# Side-chain preferences at a nanobody interface with a HigA-family antidote protein

The target was a HigA-family addiction module antidote protein from Bacteroidota, or possibly one domain of it, with the sequence: MNNLKKSHTFPLIHPGTILKEDVIETRNLTVTSAADYLQISRPMLSNILNGKAAITASMAIRIAAVFGGTASIWVDLQSEYDLRKAEMEFAAHPIEFQSVA

The binder was a nanobody (VHH) with the starting sequence: DVQLVESGGGLVQAGGSLRVSCAASGRTYILYRMGWFRQAPGKEREFVAAISLDDGSTYYADSVKGRFTISRDSAKNTVYLQMNSLKPEDTAVYYCAAQITMNSRYIYQAGYYFYWGQGTQVTVSS

Computed backbone of the complex, before any changes:
Amino acid sequence: MNNLKKSHTFPLIHPGTILKEDVIETRNLTVTSAADYLQISRPMLSNILNGKAAITASMAIRIAAVFGGTASIWVDLQSEYDLRKAEMEFAAHPIEFQSVA
Amino acid sequence: DVQLVESGGGLVQAGGSLRVSCAASGRTYILYRMGWFRQAPGKEREFVAAISLDDGSTYYADSVKGRFTISRDSAKNTVYLQMNSLKPEDTAVYYCAAQITMNSRYIYQAGYYFYWGQGTQVTVSS
């Protein structure tokens, strides 16, 4: 498995920005009202939308229930983001590993 | 936001050819894959073809392999579906769609495409 092609050619986008710009704002919802629909606090939602907190599996289920679509998409987006971010961090500060495989 | 706009549909005789286009605009850098689904009256939307925007890998439904070719112009964020040897069974509304996840497990499933165009009609007369 090698995700380097995607991480080299595409910008690193936190999935919270997709939730913010393509789901919440397109429905003309405020952060407060969207948080109410999701049954979470406004600060919790704000952290996700600003890239400060992850979309957990539990949150993915809430998003799909409230806004439609498939919860697993959000899990995949978060996993892809986390891996790409870690790859960039290791590329910037390389660590040598001794393989035992 | 992302918008997908199809063009190029029309009426063509069986055995003929047609090319449909889909132009993506807006935040297109989030798209990993673009493709085509089609829907005939009274039927569910079915996968036709897709292309990965990172490496150009292509995917086709068995019913169109060898007859349809998907390609892209990355400079214009546009994908094309060249449809050759058209049959009356190919008559449908053709929808452009886009995925934002790299997970290849979902290539063939309409429910895992995040953005959709409004569709273009293709009619193949016998």

The site was mostly helical and combined hydrophobic target residues (F10, P11, I13, I18, I73, W74 and L77) with acidic ones (E21, D22, D76 and E80). The starting nanobody's CDR1 reached from target F10 to the E21–D22 pair, while its CDR3 covered target I18, D22 and the stretch from T70 to E80. All structures and binding outcomes described here were computed, and none was measured. Each variant was built from, and compared with, the best design at that point, termed the working design.

## The aromatic residues of CDR1 and CDR3

The first variant combined Y32L with Y115R and ranked far lower than the starting design. Binder Y32 had rested against target F10 and hydrogen-bonded to target R84, while binder Y115 had both packed against and hydrogen-bonded to target D22. An arginine might seem suited to that aspartate, but the variant could not be placed reliably on the target, and it was discarded.

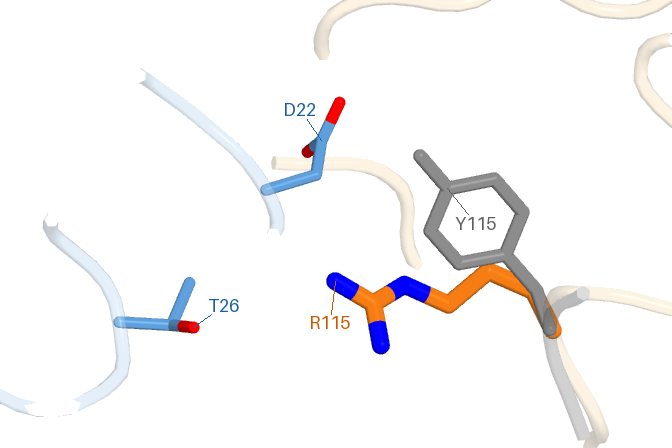
Binder substitution Y115R is shown with the old side chain in gray, the new one in orange, and target D22 and T26 in blue. These views use one predicted model apiece and draw its polar contacts as dashes; the text counts only contacts that most of the models share.

With Y112H and Y115N, predicted binding was essentially unchanged. Binder Y112 had lain against target T70 and I73, and the smaller histidine kept the I73 contact while adding a hydrogen bond to target S72. Asparagine at binder position 115 lost hold of target D22. A gain at one position may have offset a loss at the other, and the starting design was retained.

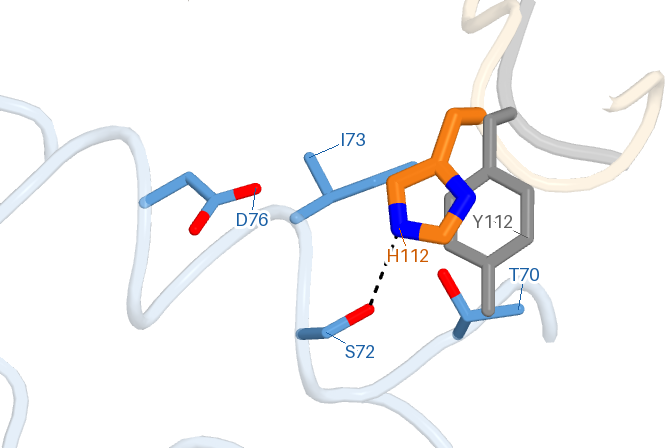
Binder substitution Y112H is shown with target T70, S72, I73 and D76.

Together, Y32F, G111D and Y115F were predicted to strengthen binding greatly. The two phenylalanines preserved the packing against target F10 and D22, respectively, but gave up the tyrosines' hydrogen bonds. Binder G111 had only grazed target T70 and I73, whereas D111 formed a backbone hydrogen bond with T70, and binder R27 gained packing against target D22. The hydroxyl groups thus appeared dispensable, although the gain could not be assigned to one substitution. All three entered the working design.

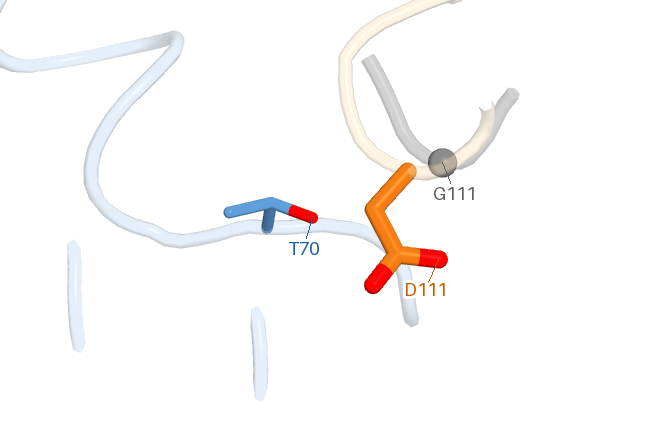
Binder substitution G111D is shown beside target T70.

## The hydrophobic patch and the acidic residues around it

Y29H with N103P was predicted to impair binding severely. In CDR1, the ring at position 29 shifted its contact from target I13 to P11. In CDR3, proline, which has no amide hydrogen, lost the backbone hydrogen bond that N103 had made with target E80, and neighbouring binder M102 lost both its bond and its packing there. Disruption of this segment plausibly outweighed the new packing by binder T101 and Y106.

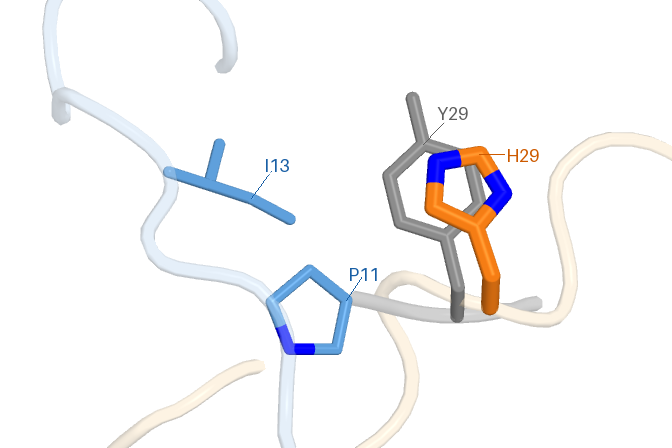
Binder substitution Y29H is shown with target P11 and I13.

Predicted binding was sharply reduced by R27E and Y112W. Binder R27 had formed salt bridges with target E21 and D22, and binder Y112 had contacted target T70 and S72. No dependable complex emerged. Repulsion between the new glutamate and the acidic pair was a likely cause, though the bulk of tryptophan may have contributed.

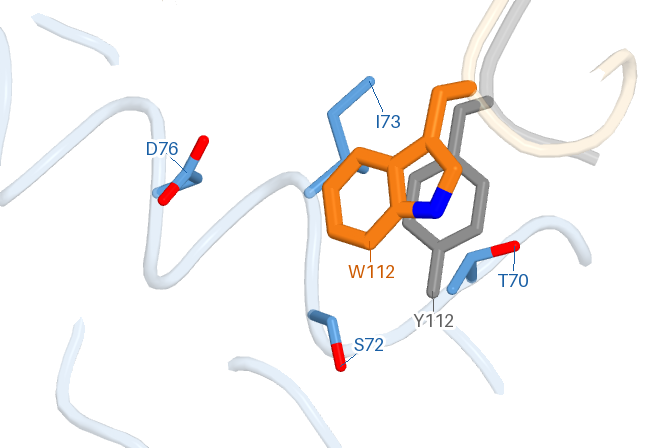
Binder substitution Y112W is shown with target T70, S72, I73 and D76.

The variant carrying L31F and Y106R ranked higher and became the working design. Both before and after the change, binder position 31 only brushed target F10, and position 106 only brushed target D76. Elsewhere, binder I30 and Y112 gained packing against target I18 and S72, respectively, while binder D1 lost its contacts with target D22 and T26, and binder R27 its packing against D22. The contacts did not clearly explain the gain, although a positive charge near target D76 may have helped.

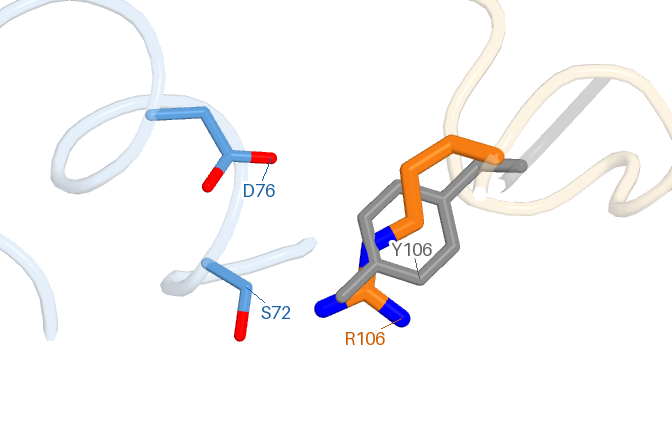
Binder substitution Y106R is shown with target S72 and D76.

Introducing I30D and M102Q was predicted to weaken binding greatly. Binder I30 had sat against target I13 and I18, and binder M102 had lain along target E80 and R84. The variant's placement was uncertain, but pressing a carboxylate against two isoleucines would be expected to strip away its water without offering a polar partner.

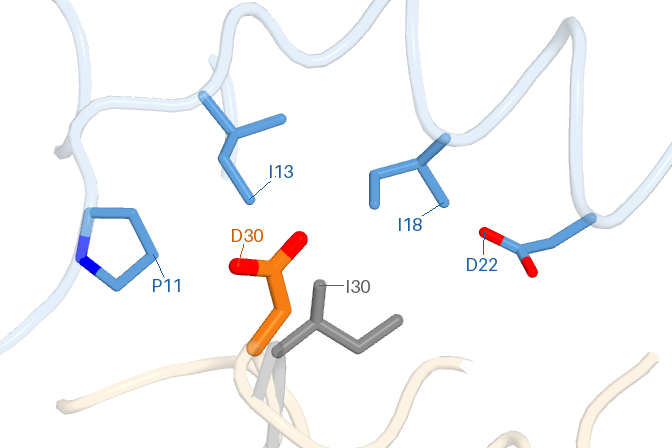
Binder substitution I30D is shown with target P11, I13, I18 and D22, with the variant laid onto the earlier design's pose.

The triple substitution R27K, F31W and D111G ranked far lower. It altered the binder's salt-bridging residue at target E21 and D22, enlarged the ring near target F10, and removed the aspartate bonded to target T70. Lysine keeps the charge of arginine but lacks its broad guanidinium group, and glycine loosens a loop. Either could have mattered, but the model gave no reliable pose from which to judge.

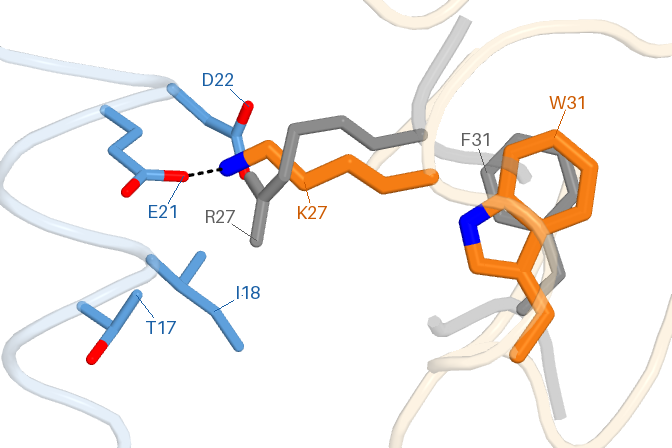
Binder substitutions R27K and F31W are shown with target T17, I18, E21 and D22.

Y29K and F115L were predicted to diminish binding substantially. The pair removed the binder rings that had packed against target I13 and D22, and no well-defined complex was obtained. Lysine is a poor match for a hydrophobic surface, and leucine may have lacked the reach of phenylalanine.

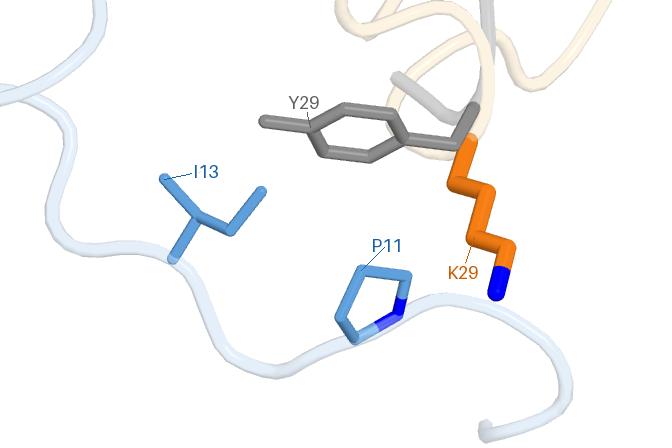
Binder substitution Y29K is shown with target P11 and I13.

## The surface around target F10, E80 and R84

When Y29M was paired with N103Y, predicted binding was greatly reduced. Binder Y29 had covered target I13, and binder N103 had made a backbone hydrogen bond with target E80. The new contacts could not be established. A backbone bond does not in principle require asparagine, so the large tyrosine may have disturbed the loop, or flexible methionine may have replaced the ring poorly.

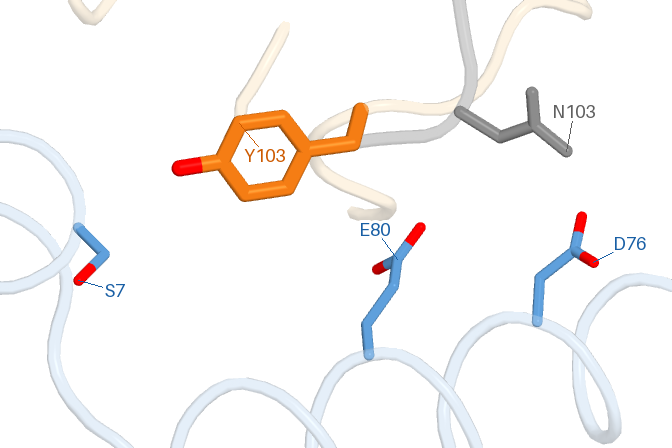
Binder substitution N103Y is shown with target S7, D76 and E80, with the variant superimposed on the earlier design's pose.

M102R, combined with the reversion R106Y, ranked far lower. Binder R102 kept methionine's backbone bond and packing with target E80, but brought a positive charge close to target R84, against which methionine had packed. Binder Y106 and T101 gained hydrogen bonds to target D76 and E80, respectively, while binder T101 and Y112 lost packing. Charge repulsion and poorer packing probably cost more than the added bonds returned.

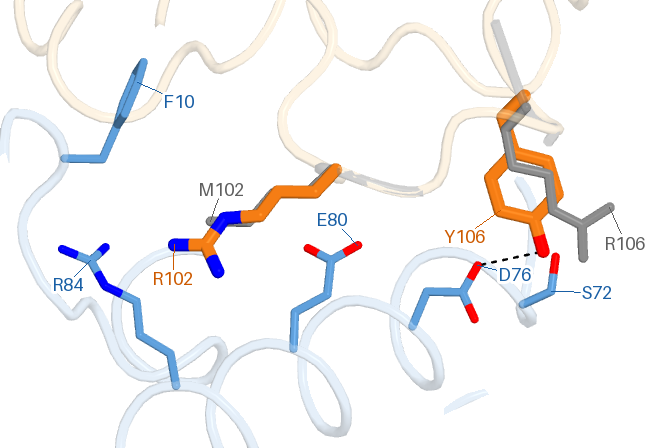
Binder substitutions M102R and R106Y are shown with target F10, S72, D76, E80 and R84.

Two leucine substitutions, F32L and D111L, were predicted to impair binding heavily. Binder L32 still met target F10, but L111 lost the backbone hydrogen bond to target T70 and made only glancing contact there. Binder M102 also came away from target R84. The aspartate may have supported a favorable loop shape, and leucine may have been a poorer partner for target F10 than an aromatic ring.

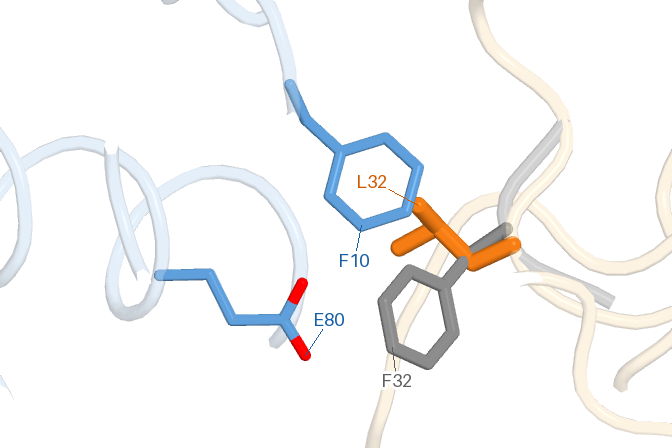
Binder substitution F32L is shown with target F10 and E80.

## The CDR1 contacts and the edge at target S72

A variant with R27H, N103R and Y112L ranked far below the working design. The original residues had engaged the target at E21 and D22, at E80, and at T70 and S72, respectively, and their replacements yielded no trustworthy arrangement. Histidine, being short and mostly neutral, was unlikely to reproduce the arginine's salt bridges, although its effect was not isolated.

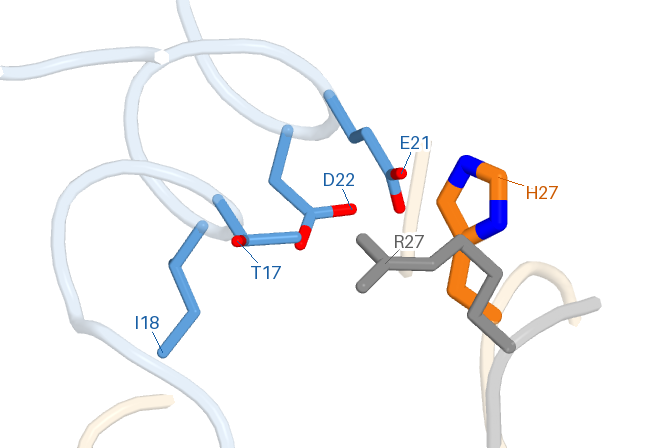
Binder substitution R27H is shown with target T17, I18, E21 and D22.

F31Y, F32Y and Y112F, each adding or removing one hydroxyl, were together predicted to weaken binding greatly. Binder Y31 remained marginal to target F10, Y32 regained its hydrogen bond to target R84, and F112 packed against target S72 and I73 instead of T70 and S72. Binder T101 gained a bond to target E80, but binder R27, I30 and T101 lost packing against target E21, I18 and D76, respectively. Extra hydrogen bonds again seemed not to compensate for a looser fit.

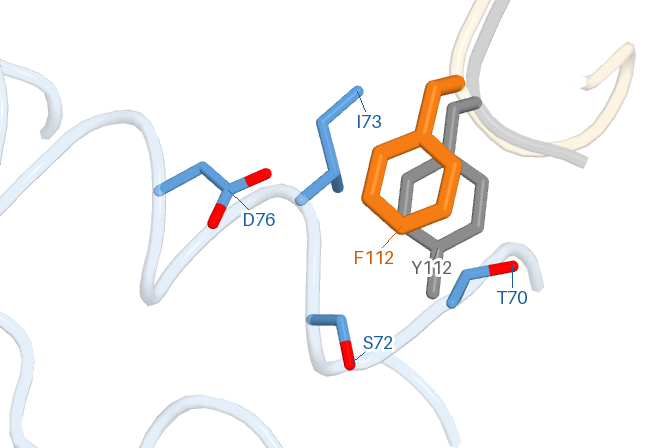
Binder substitution Y112F is shown with target T70, S72, I73 and D76.

D54H and Y112H were predicted to boost binding, and both were carried forward. In CDR2, position 54 exchanged a faint contact with target F10 for one with S7. Binder H112 gave up the tyrosine's packing against target T70, hydrogen-bonded to target S72 and rested against I73. Histidine had made the same contacts alongside Y115N, but here the ring at position 115 was retained. That may explain the different outcome, though removing the binder's negative charge at position 54 could also have helped.

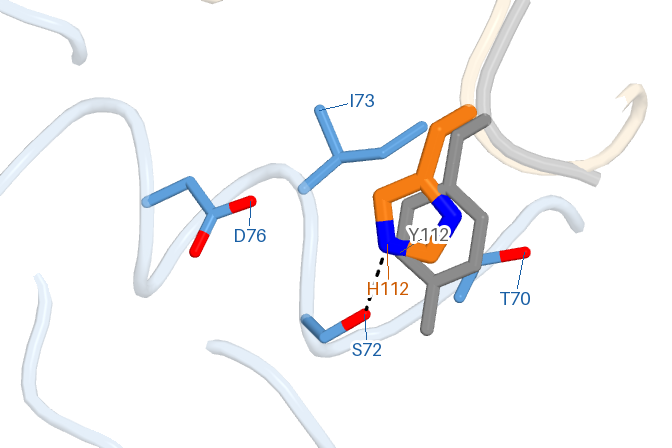
Binder substitution Y112H is shown with target T70, S72, I73 and D76.

With F32V, M102N and F115H, predicted binding was strongly reduced. Binder V32 no longer held target F10, N102 kept the backbone bond to target E80 but lost methionine's packing against F10, E80 and R84, and H115 scarcely reached target D22. Binder Y29 gained contact with target P11, while binder I30 left target I18. The smaller side chains apparently left too much of the site uncovered.

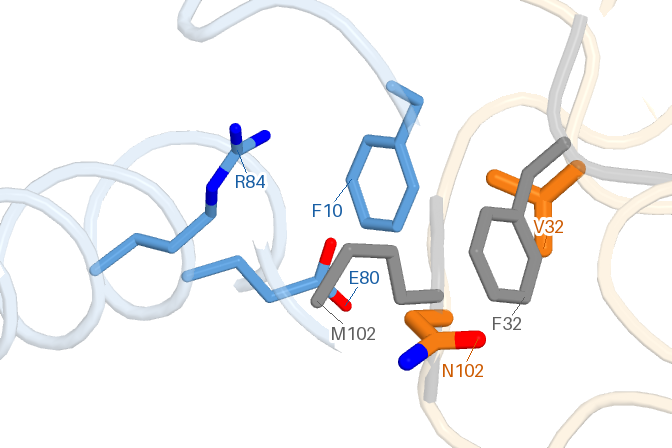
Binder substitutions M102N and F32V are shown with target F10, E80 and R84.

The combination of F32Y and H112F ranked lower. Binder Y32 still packed against target F10, and F112 lay against target S72 and I73 but could not form histidine's hydrogen bond. Binder T101 traded its packing against target D76 and L77 for a hydrogen bond to E80. Either that trade or the lost bond to target S72 could have accounted for the decline.

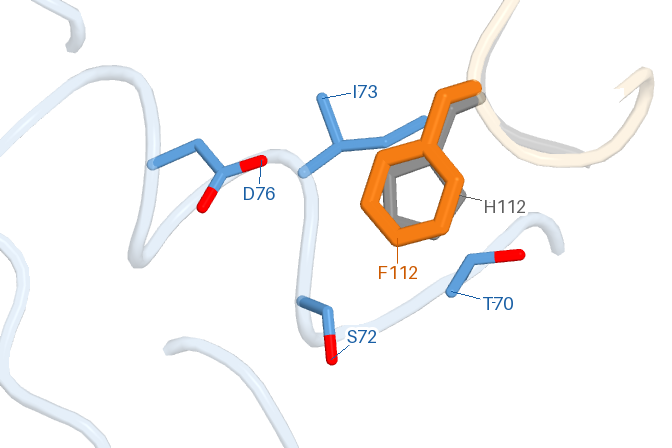
Binder substitution H112F is shown with target T70, S72, I73 and D76.

## The interface as a whole

The best design carried L31F, Y32F, D54H, Y106R, G111D, Y112H and Y115F. It ranked far higher than the starting nanobody, and its interface was predicted with confidence.

Its sequence was: DVQLVESGGGLVQAGGSLRVSCAASGRTYIFFRMGWFRQAPGKEREFVAAISLHDGSTYYADSVKGRFTISRDSAKNTVYLQMNSLKPEDTAVYYCAAQITMNSRRIYQADHYFFWGQGTQVTVSS

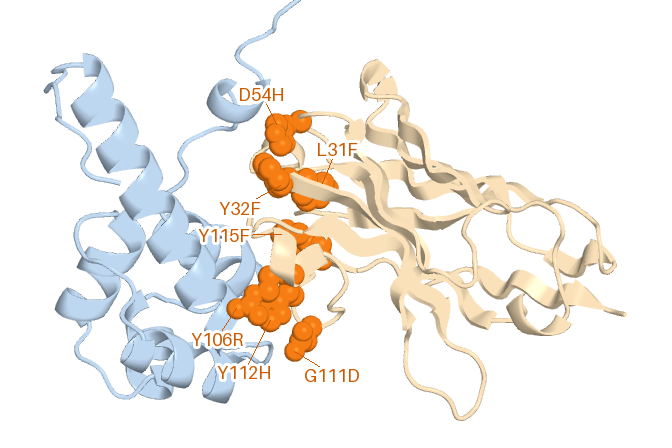
The whole final complex is shown with the target in pale blue, the binder in pale orange, and the side chains that differ from the start as orange spheres.

Because every variant contained several substitutions, the preferences at single positions remained inferences. In CDR1, the predictions favored arginine at 27 to bridge target E21 and D22, tyrosine at 29 and isoleucine at 30 to cover the patch formed by target I13 and I18, and phenylalanine at 32 against target F10. Binder F31 and H54 lay at the margin, with no clear role.

In CDR3, the hydrophobic I100 and F114 together covered target I18, I73, W74 and L77, and binder T101 packed against target D76 and L77, although none of these three was varied. The predictions favored binder M102 and N103, with their backbone bonds to target E80, and binder R106, which formed a salt bridge with target D76 in the final model. They also favored aspartate at 111 beside target T70, histidine at 112 bonded to target S72, and phenylalanine at 115 against target D22.

The predictions disfavored variants that placed charge on the hydrophobic patch, brought like charges near target E21, D22 or R84, disturbed the binder backbone beside target E80, or shrank the side chains around target F10. Overall, they favored close packing and complementary charge over hydrogen bonds gained at the expense of fit.